# Minibinder replacements against a bacterial OB-fold domain-containing protein

The target is a bacterial OB-fold domain-containing protein.

Target sequence: MADKQLVAAREGFNNLDMDDPRLLGSRCSACGTCYFPAQHLYCQNPDCDSEAFDAVELSNRGRIWSYTSAGYPPPAPYIVTTEPYEPFALAAVELAEEKMIVLGQLAAGVSVDDIRIGDEVELILDTLYEDDDKRYLVWKWQPLAAPASAEDRA

Starting binder sequence: QKKITFTLEEFLKYLGMSLEEMIEFFEEEGPNSIPRYDSDDDEDRDFRILASLVILAFYYGGKNVEFYFPDDQ

Predicted starting complex, target first:
Amino acid sequence: MADKQLVAAREGFNNLDMDDPRLLGSRCSACGTCYFPAQHLYCQNPDCDSEAFDAVELSNRGRIWSYTSAGYPPPAPYIVTTEPYEPFALAAVELAEEKMIVLGQLAAGVSVDDIRIGDEVELILDTLYEDDDKRYLVWKWQPLAAPASAEDRA
Amino acid sequence: QKKITFTLEEFLKYLGMSLEEMIEFFEEEGPNSIPRYDSDDDEDRDFRILASLVILAFYYGGKNVEFYFPDDQ
């Protein structure tokens, strides 16, 4: 009966809806520029200085613009977040509707050998860490191009 | 697509920062997104995206990070 409360690891960054995960941003009412994380102070577009913003949920699909891998795990005794360690990948994901790049990890188990620039990805929520009471969720990007075969039938 | 490799030391030297300064900067100002502005120069925007991705990769503890991004095609 120890159900843990779901919380966002970074407050205000993502919702908690595992079935329709979304990043929480803001949009300038004057020029339409979107921001993540949300900020409502003033528009940073050089051609705009509006202070009016709407809260928005961002697209939960995008395309890989660029990506990286950390080629080696940190040496012991540093804490490794994957078990066993794997090189993890980070992506700059382009959200076409918002005209922005969002940075984030690719989902667990995704190798840089399995992705290409231009691949479509979807947002997922995954556990970063748990304590006794709570399960802290972060977002990650998961390739949608799990094709009918493992690699588009090479 | 092009592959470029940086070590943490090379990146810090390029930025003129210590590791401690980079960590403090990222924790305070770390980029999570890069908007597109009509006035942006495309090359400057692409550089900001790449730099942000590199910083994030090193923040997660990478020591030698491989980057893949579009070439001129």

All structures and binding outcomes here are computed predictions, untested by experiment.

## I34->Y, S39->K and F69->Y

The starting binder is the first template, the best design so far. Its strand residue I34 packs against target I101 and L103, while loop residue S39 grazes target P46 and D47, and F69 grazes target W65, S66 and I117. The design is a comparable predicted binder, and the template stays. Y34 keeps the backbone hydrogen bond to target I101 but packs only on L103, and neither K39 nor Y69 adds a firm contact.

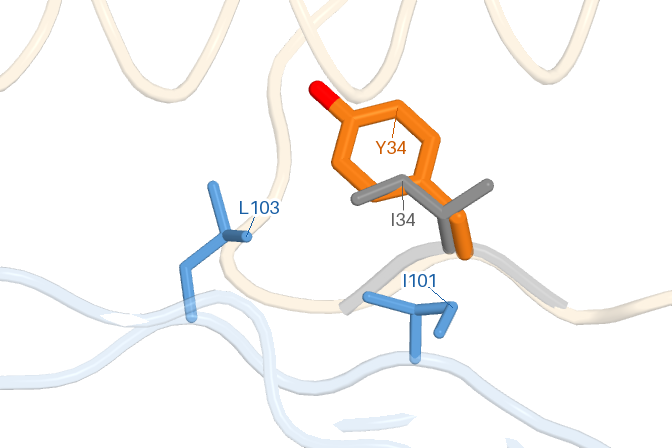
I34->Y beside target I101 and L103, with the old side chain gray, the new one orange and target residues blue. Throughout, dashed lines are the polar contacts of just the one model drawn; a bond that most other predictions lack is treated as absent in the text.

## N64->K

Binder N64, in the third strand, brushes target G71 and Y72. Predicted binding is essentially unchanged, so the replacement is not kept. The longer lysine packs against target Y72, apparently to little benefit.

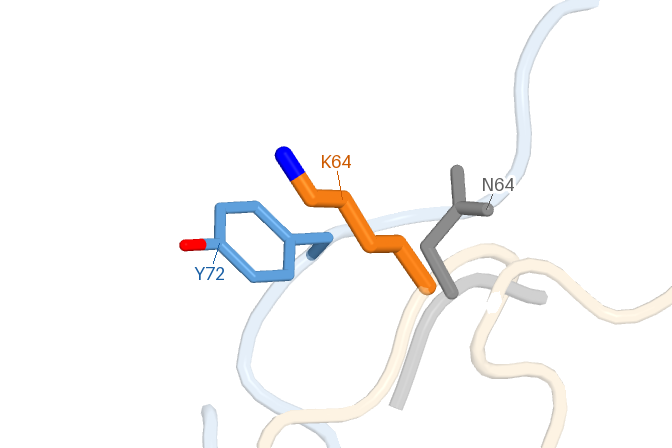
N64->K beside target Y72.

## P31->I, I49->Y and A57->L

In the binder's third helix, I49 packs against target W65 and I101, and A57 lightly touches target T68 and L90. Loop residue P31 grazes target L103. This design is expected to be a far weaker binder, with no reliable placement on the target. All three side chains grow, so crowding is plausible, but their effects cannot be separated.

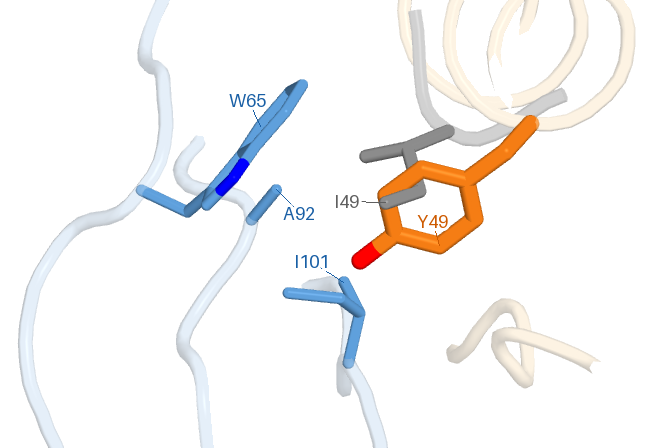
I49->Y laid onto the template's pose, with target W65, A92 and I101.

## N32->S, R45->E and I49->L

Binder N32 rests on target F36 and P37 and forms a backbone hydrogen bond with target L103. R45 skims target E94 and I101, and I49 contacts target W65 and I101. The result is a much poorer predicted binder that docks uncertainly. Reduced packing at 32, a negative charge near target E94 or altered branching at 49 could each contribute.

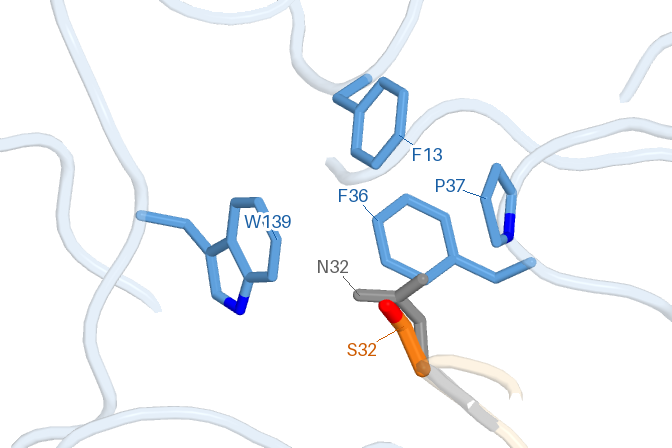
N32->S among target F13, F36, P37 and W139.

## S33->E, I34->M and Y37->P

Binder S33 hydrogen-bonds to the backbone of target F36 and packs on F36 and V102. I34 pairs with target I101, and Y37 lies against target T33, Q44, N45 and P46. A far weaker binder is expected, and no dependable complex emerges. Glutamate may fit poorly in the serine's hydrophobic surroundings, while proline removes a broad aromatic contact and constrains the backbone.

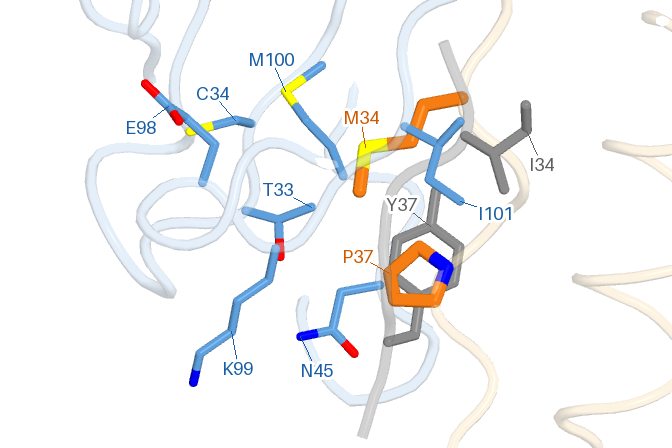
Y37->P and I34->M with target T33, C34, N45 and E98 through I101.

## G62->A

Binder G62, in the loop before the third strand, has no stable target contact. The design is a better predicted binder and becomes the template. The added methyl group only grazes target A70, so part of the gain may come from a less flexible loop.

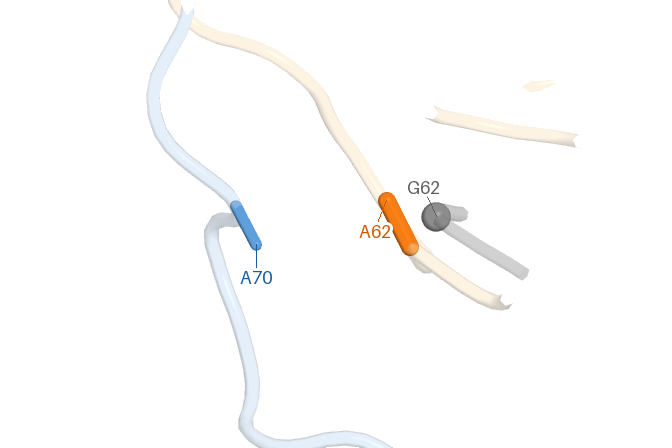
G62->A beside target A70.

## Y37->V, L56->M and P70->N

Binder Y37 covers target T33 and Q44 through P46, L56 packs on target L90, and P70 on target W65 and I117. With these replacements the design is a much poorer predicted binder, lacking a credible pose. Three packing sites change at once, and losing the rings at 37 and 70 may be costly.

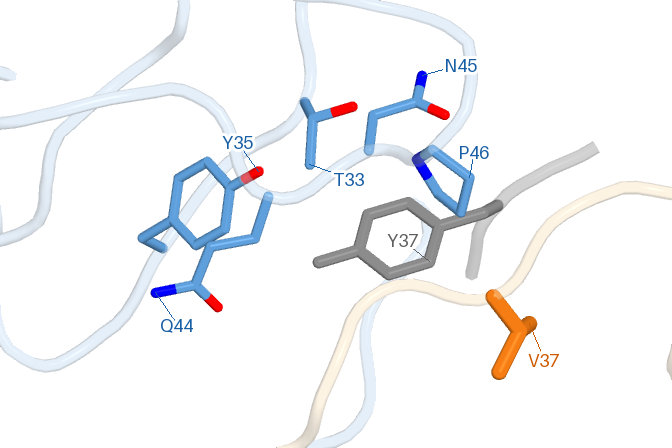
Y37->V laid onto the template's pose, with target T33, Y35, Q44, N45 and P46.

## I49->Y

Binder I49, which packs against target W65 and I101, is now replaced alone. The design is expected to be a far weaker binder and has no convincing docked position. The site probably suits isoleucine's compact shape and cannot accommodate a large ring with a polar tip. This replacement could by itself explain the earlier loss alongside P31->I and A57->L.

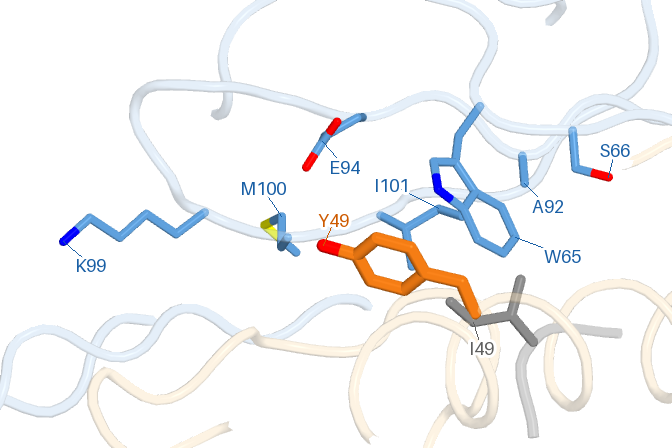
I49->Y among target W65, S66, A92, E94, K99, M100 and I101.

## D46->I, K63->G and F67->L

Binder D46, in the third helix, lies against target W65. K63 has no lasting contact, and F67 packs on target S66 and T68. This combination is a far better predicted binder and becomes the template. I46 offers the tryptophan a hydrophobic partner in place of a charge, and G63 gains a backbone hydrogen bond with target Y72, perhaps through glycine's conformational freedom. L67 only brushes target S66 through T68. The gain cannot be assigned to one replacement.

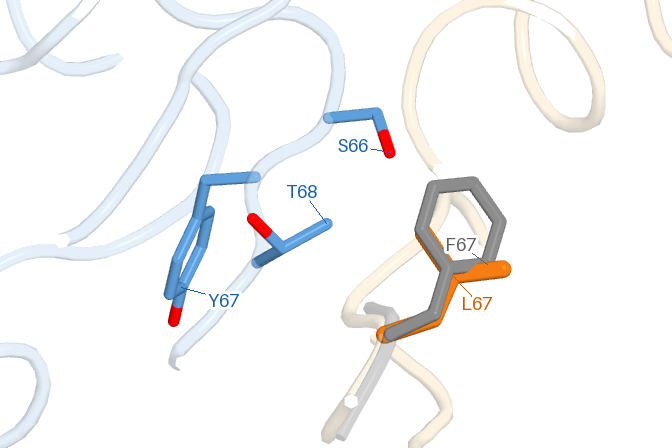
F67->L beside target S66, Y67 and T68.

## L19->I, Y37->A and Y68->F

Binder L19, in the second helix, packs on target Y78, and Y37 spans target T33 and Q44 through P46. Y68 lies against target Y67, and its backbone hydrogen-bonds to target S66 and Y67. The design is expected to be a weaker binder. F68 preserves those contacts, but I19 loses its partner, A37 reaches only target N45, and binder P35 leaves target T33. Lost packing is the likely cause.

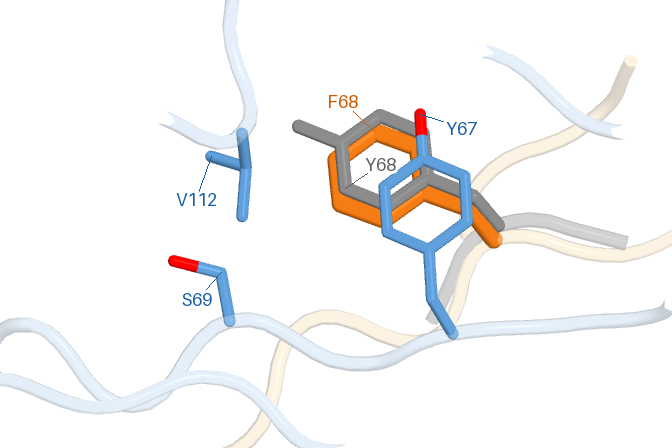
Y68->F with target Y67, S69 and V112.

## S33->W, G61->H and L67->T

Binder S33 sits against target F36 and V102, G61 skims target Y72 through P74, and L67 grazes target S66 through T68. The outcome is a much poorer predicted binder whose placement is unresolved. Tryptophan may overfill the space at 33, as glutamate may have, though neither replacement occurs alone.

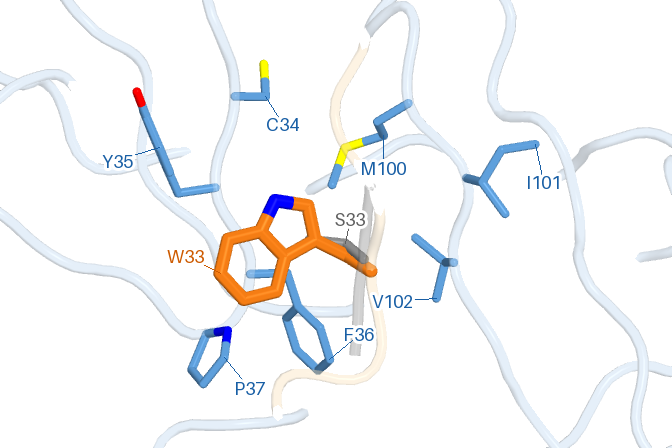
S33->W among target C34 through P37 and M100 through V102.

## S39->I, I49->E and Y68->W

Binder S39 lightly contacts target P46 and D47, I49 packs on target W65 and I101, and Y68 pairs with target Y67. This design is expected to be a far weaker binder, without a trustworthy pose. A carboxylate against the hydrophobic partners of position 49 is a likely liability, although the bulkier W68 or I39 may also contribute.

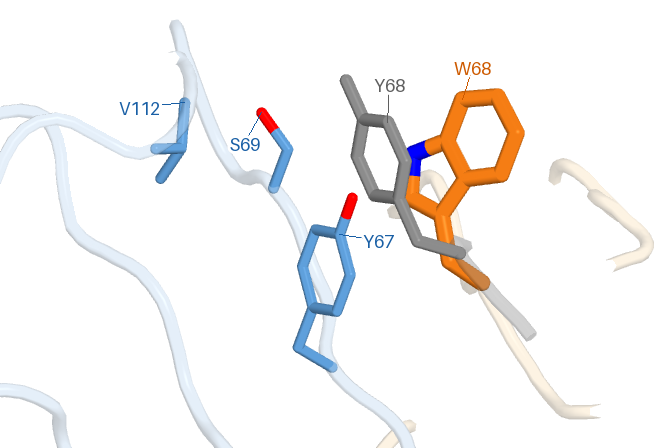
Y68->W with target Y67, S69 and V112.

## Q1->S, Y37->F and L67->F

Binder Q1 hydrogen-bonds to and packs on target Y67 and I117. Y37 covers target T33 and Q44 through P46, and L67 brushes target S66 through T68. The design is a much poorer predicted binder. F37 keeps the tyrosine's contacts and F67 regains packing on target S66 and T68, but S1 merely grazes target I117, and binder Y68 loses its hydrogen bond to target S66. The lost hydrogen bonds offer a plausible explanation, with serine probably too short to replace glutamine.

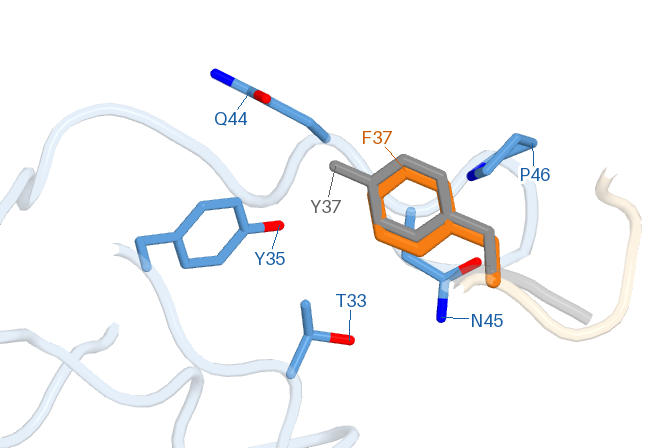
Y37->F with target T33, Y35, Q44, N45 and P46.

## I55->M, Y60->R and F69->P

In the binder's third helix, I55 has no steady contact and Y60 packs on target F88, L90 and Q105. F69 skims target S66 and I117. A stronger binder is expected, and this design becomes the template. R60 retains the packing on target F88 and L90 and adds a hydrogen bond to Q105, which may outweigh binder Q1 and P70 no longer packing on target I117. M55 and P69 add no contacts but could help indirectly.

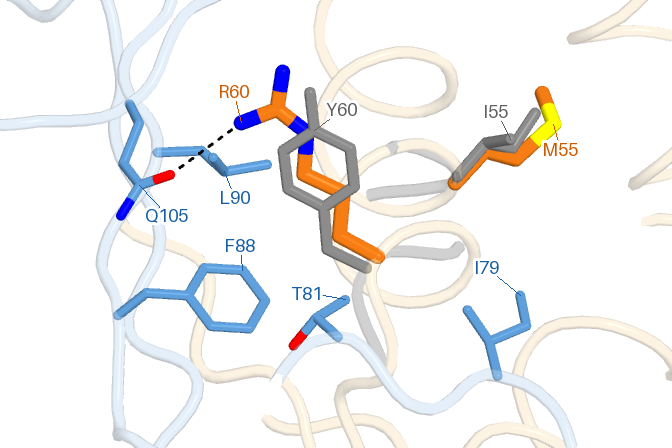
Y60->R and I55->M with target I79, T81, F88, L90 and Q105.

## N32->K, I46->L and F58->Y

Binder N32 contacts target F36, P37 and L103, I46 packs on target W65, and F58 has no consistent partner. The design is a far poorer predicted binder. K32 and L46 keep the same contacts, Y58 makes none, and binder R36 even gains packing on target K99. The contacts do not explain the loss.

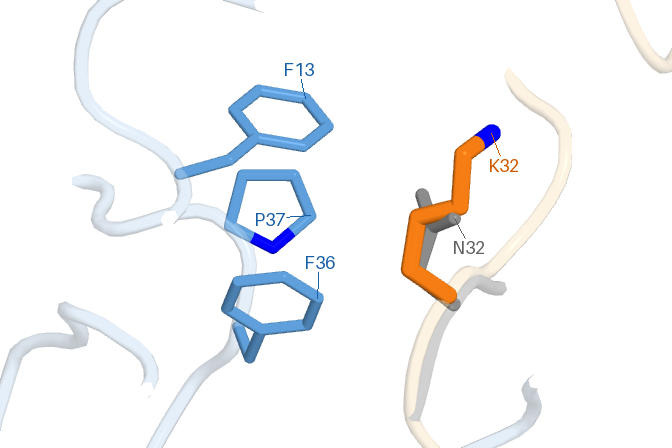
N32->K beside target F13, F36 and P37.

## L8->R

Binder L8, in the first helix, makes no persistent target contact. The design is an equivalent predicted binder, and the template stays. R8 packs on target P74, and binder N64 gains packing and a hydrogen bond with target Y72. As with N64->K, added contact with this target loop appears to count for little.

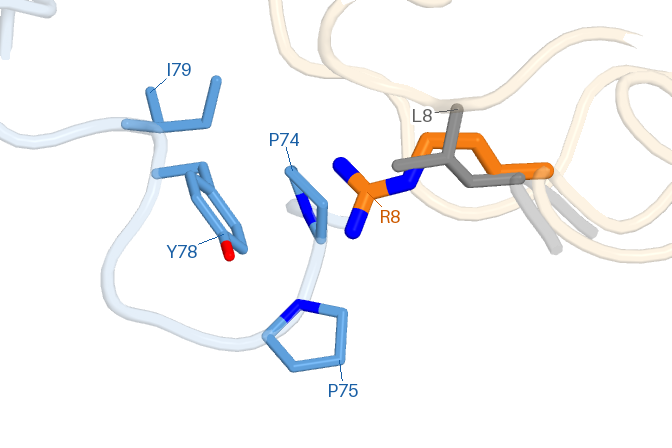
L8->R with target P74, P75, Y78 and I79.

## Resulting design and target preferences

The best design carries D46->I, I55->M, Y60->R, G62->A, K63->G, F67->L and F69->P. It is a far better predicted binder than the start, with a confidently modelled interface.

Final binder sequence: QKKITFTLEEFLKYLGMSLEEMIEFFEEEGPNSIPRYDSDDDEDRIFRILASLVMLAFYRGAGNVELYPPDDQ

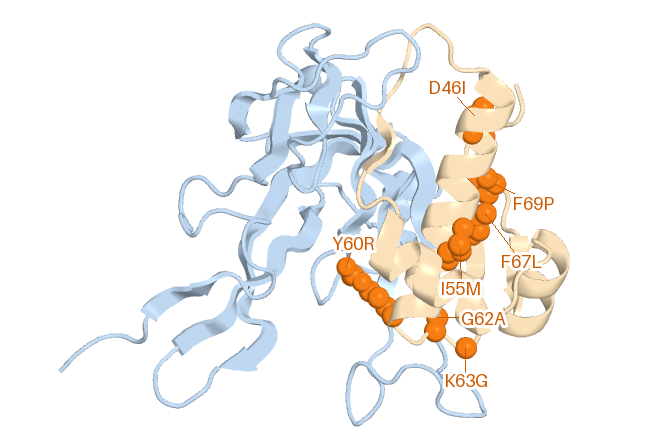
The final complex, with the target pale blue, the binder pale orange and side chains that differ from the start as orange spheres.

The predictions favor a hydrophobic helix face flanked by backbone hydrogen bonds. Binder I46, I49 and L50 cover target W65, while L53 and L56 pack on target L90. At position 60, arginine offers both a long nonpolar stem for target F88 and L90 and a polar tip for Q105.

On one flank, binder N32, I34 and R36 pair with the backbone of target L103, I101 and K99. The preferred designs keep a small serine at 33 and a tyrosine at 37 against target T33 and Q44 through P46. On the other, binder E66 and Y68 pair with target S69 and Y67, and Q1 adds hydrogen bonds to target Y67, I115 and I117. Small loop residues, A62 and G63, suit target A70 and Y72.

The clearest replacement to avoid is tyrosine at 49, and leucine and glutamate there also appear only in far poorer predicted binders. On evidence from combined replacements, the predictions also disfavor changing N32, enlarging S33, removing the aromatic ring at 37 and shortening Q1.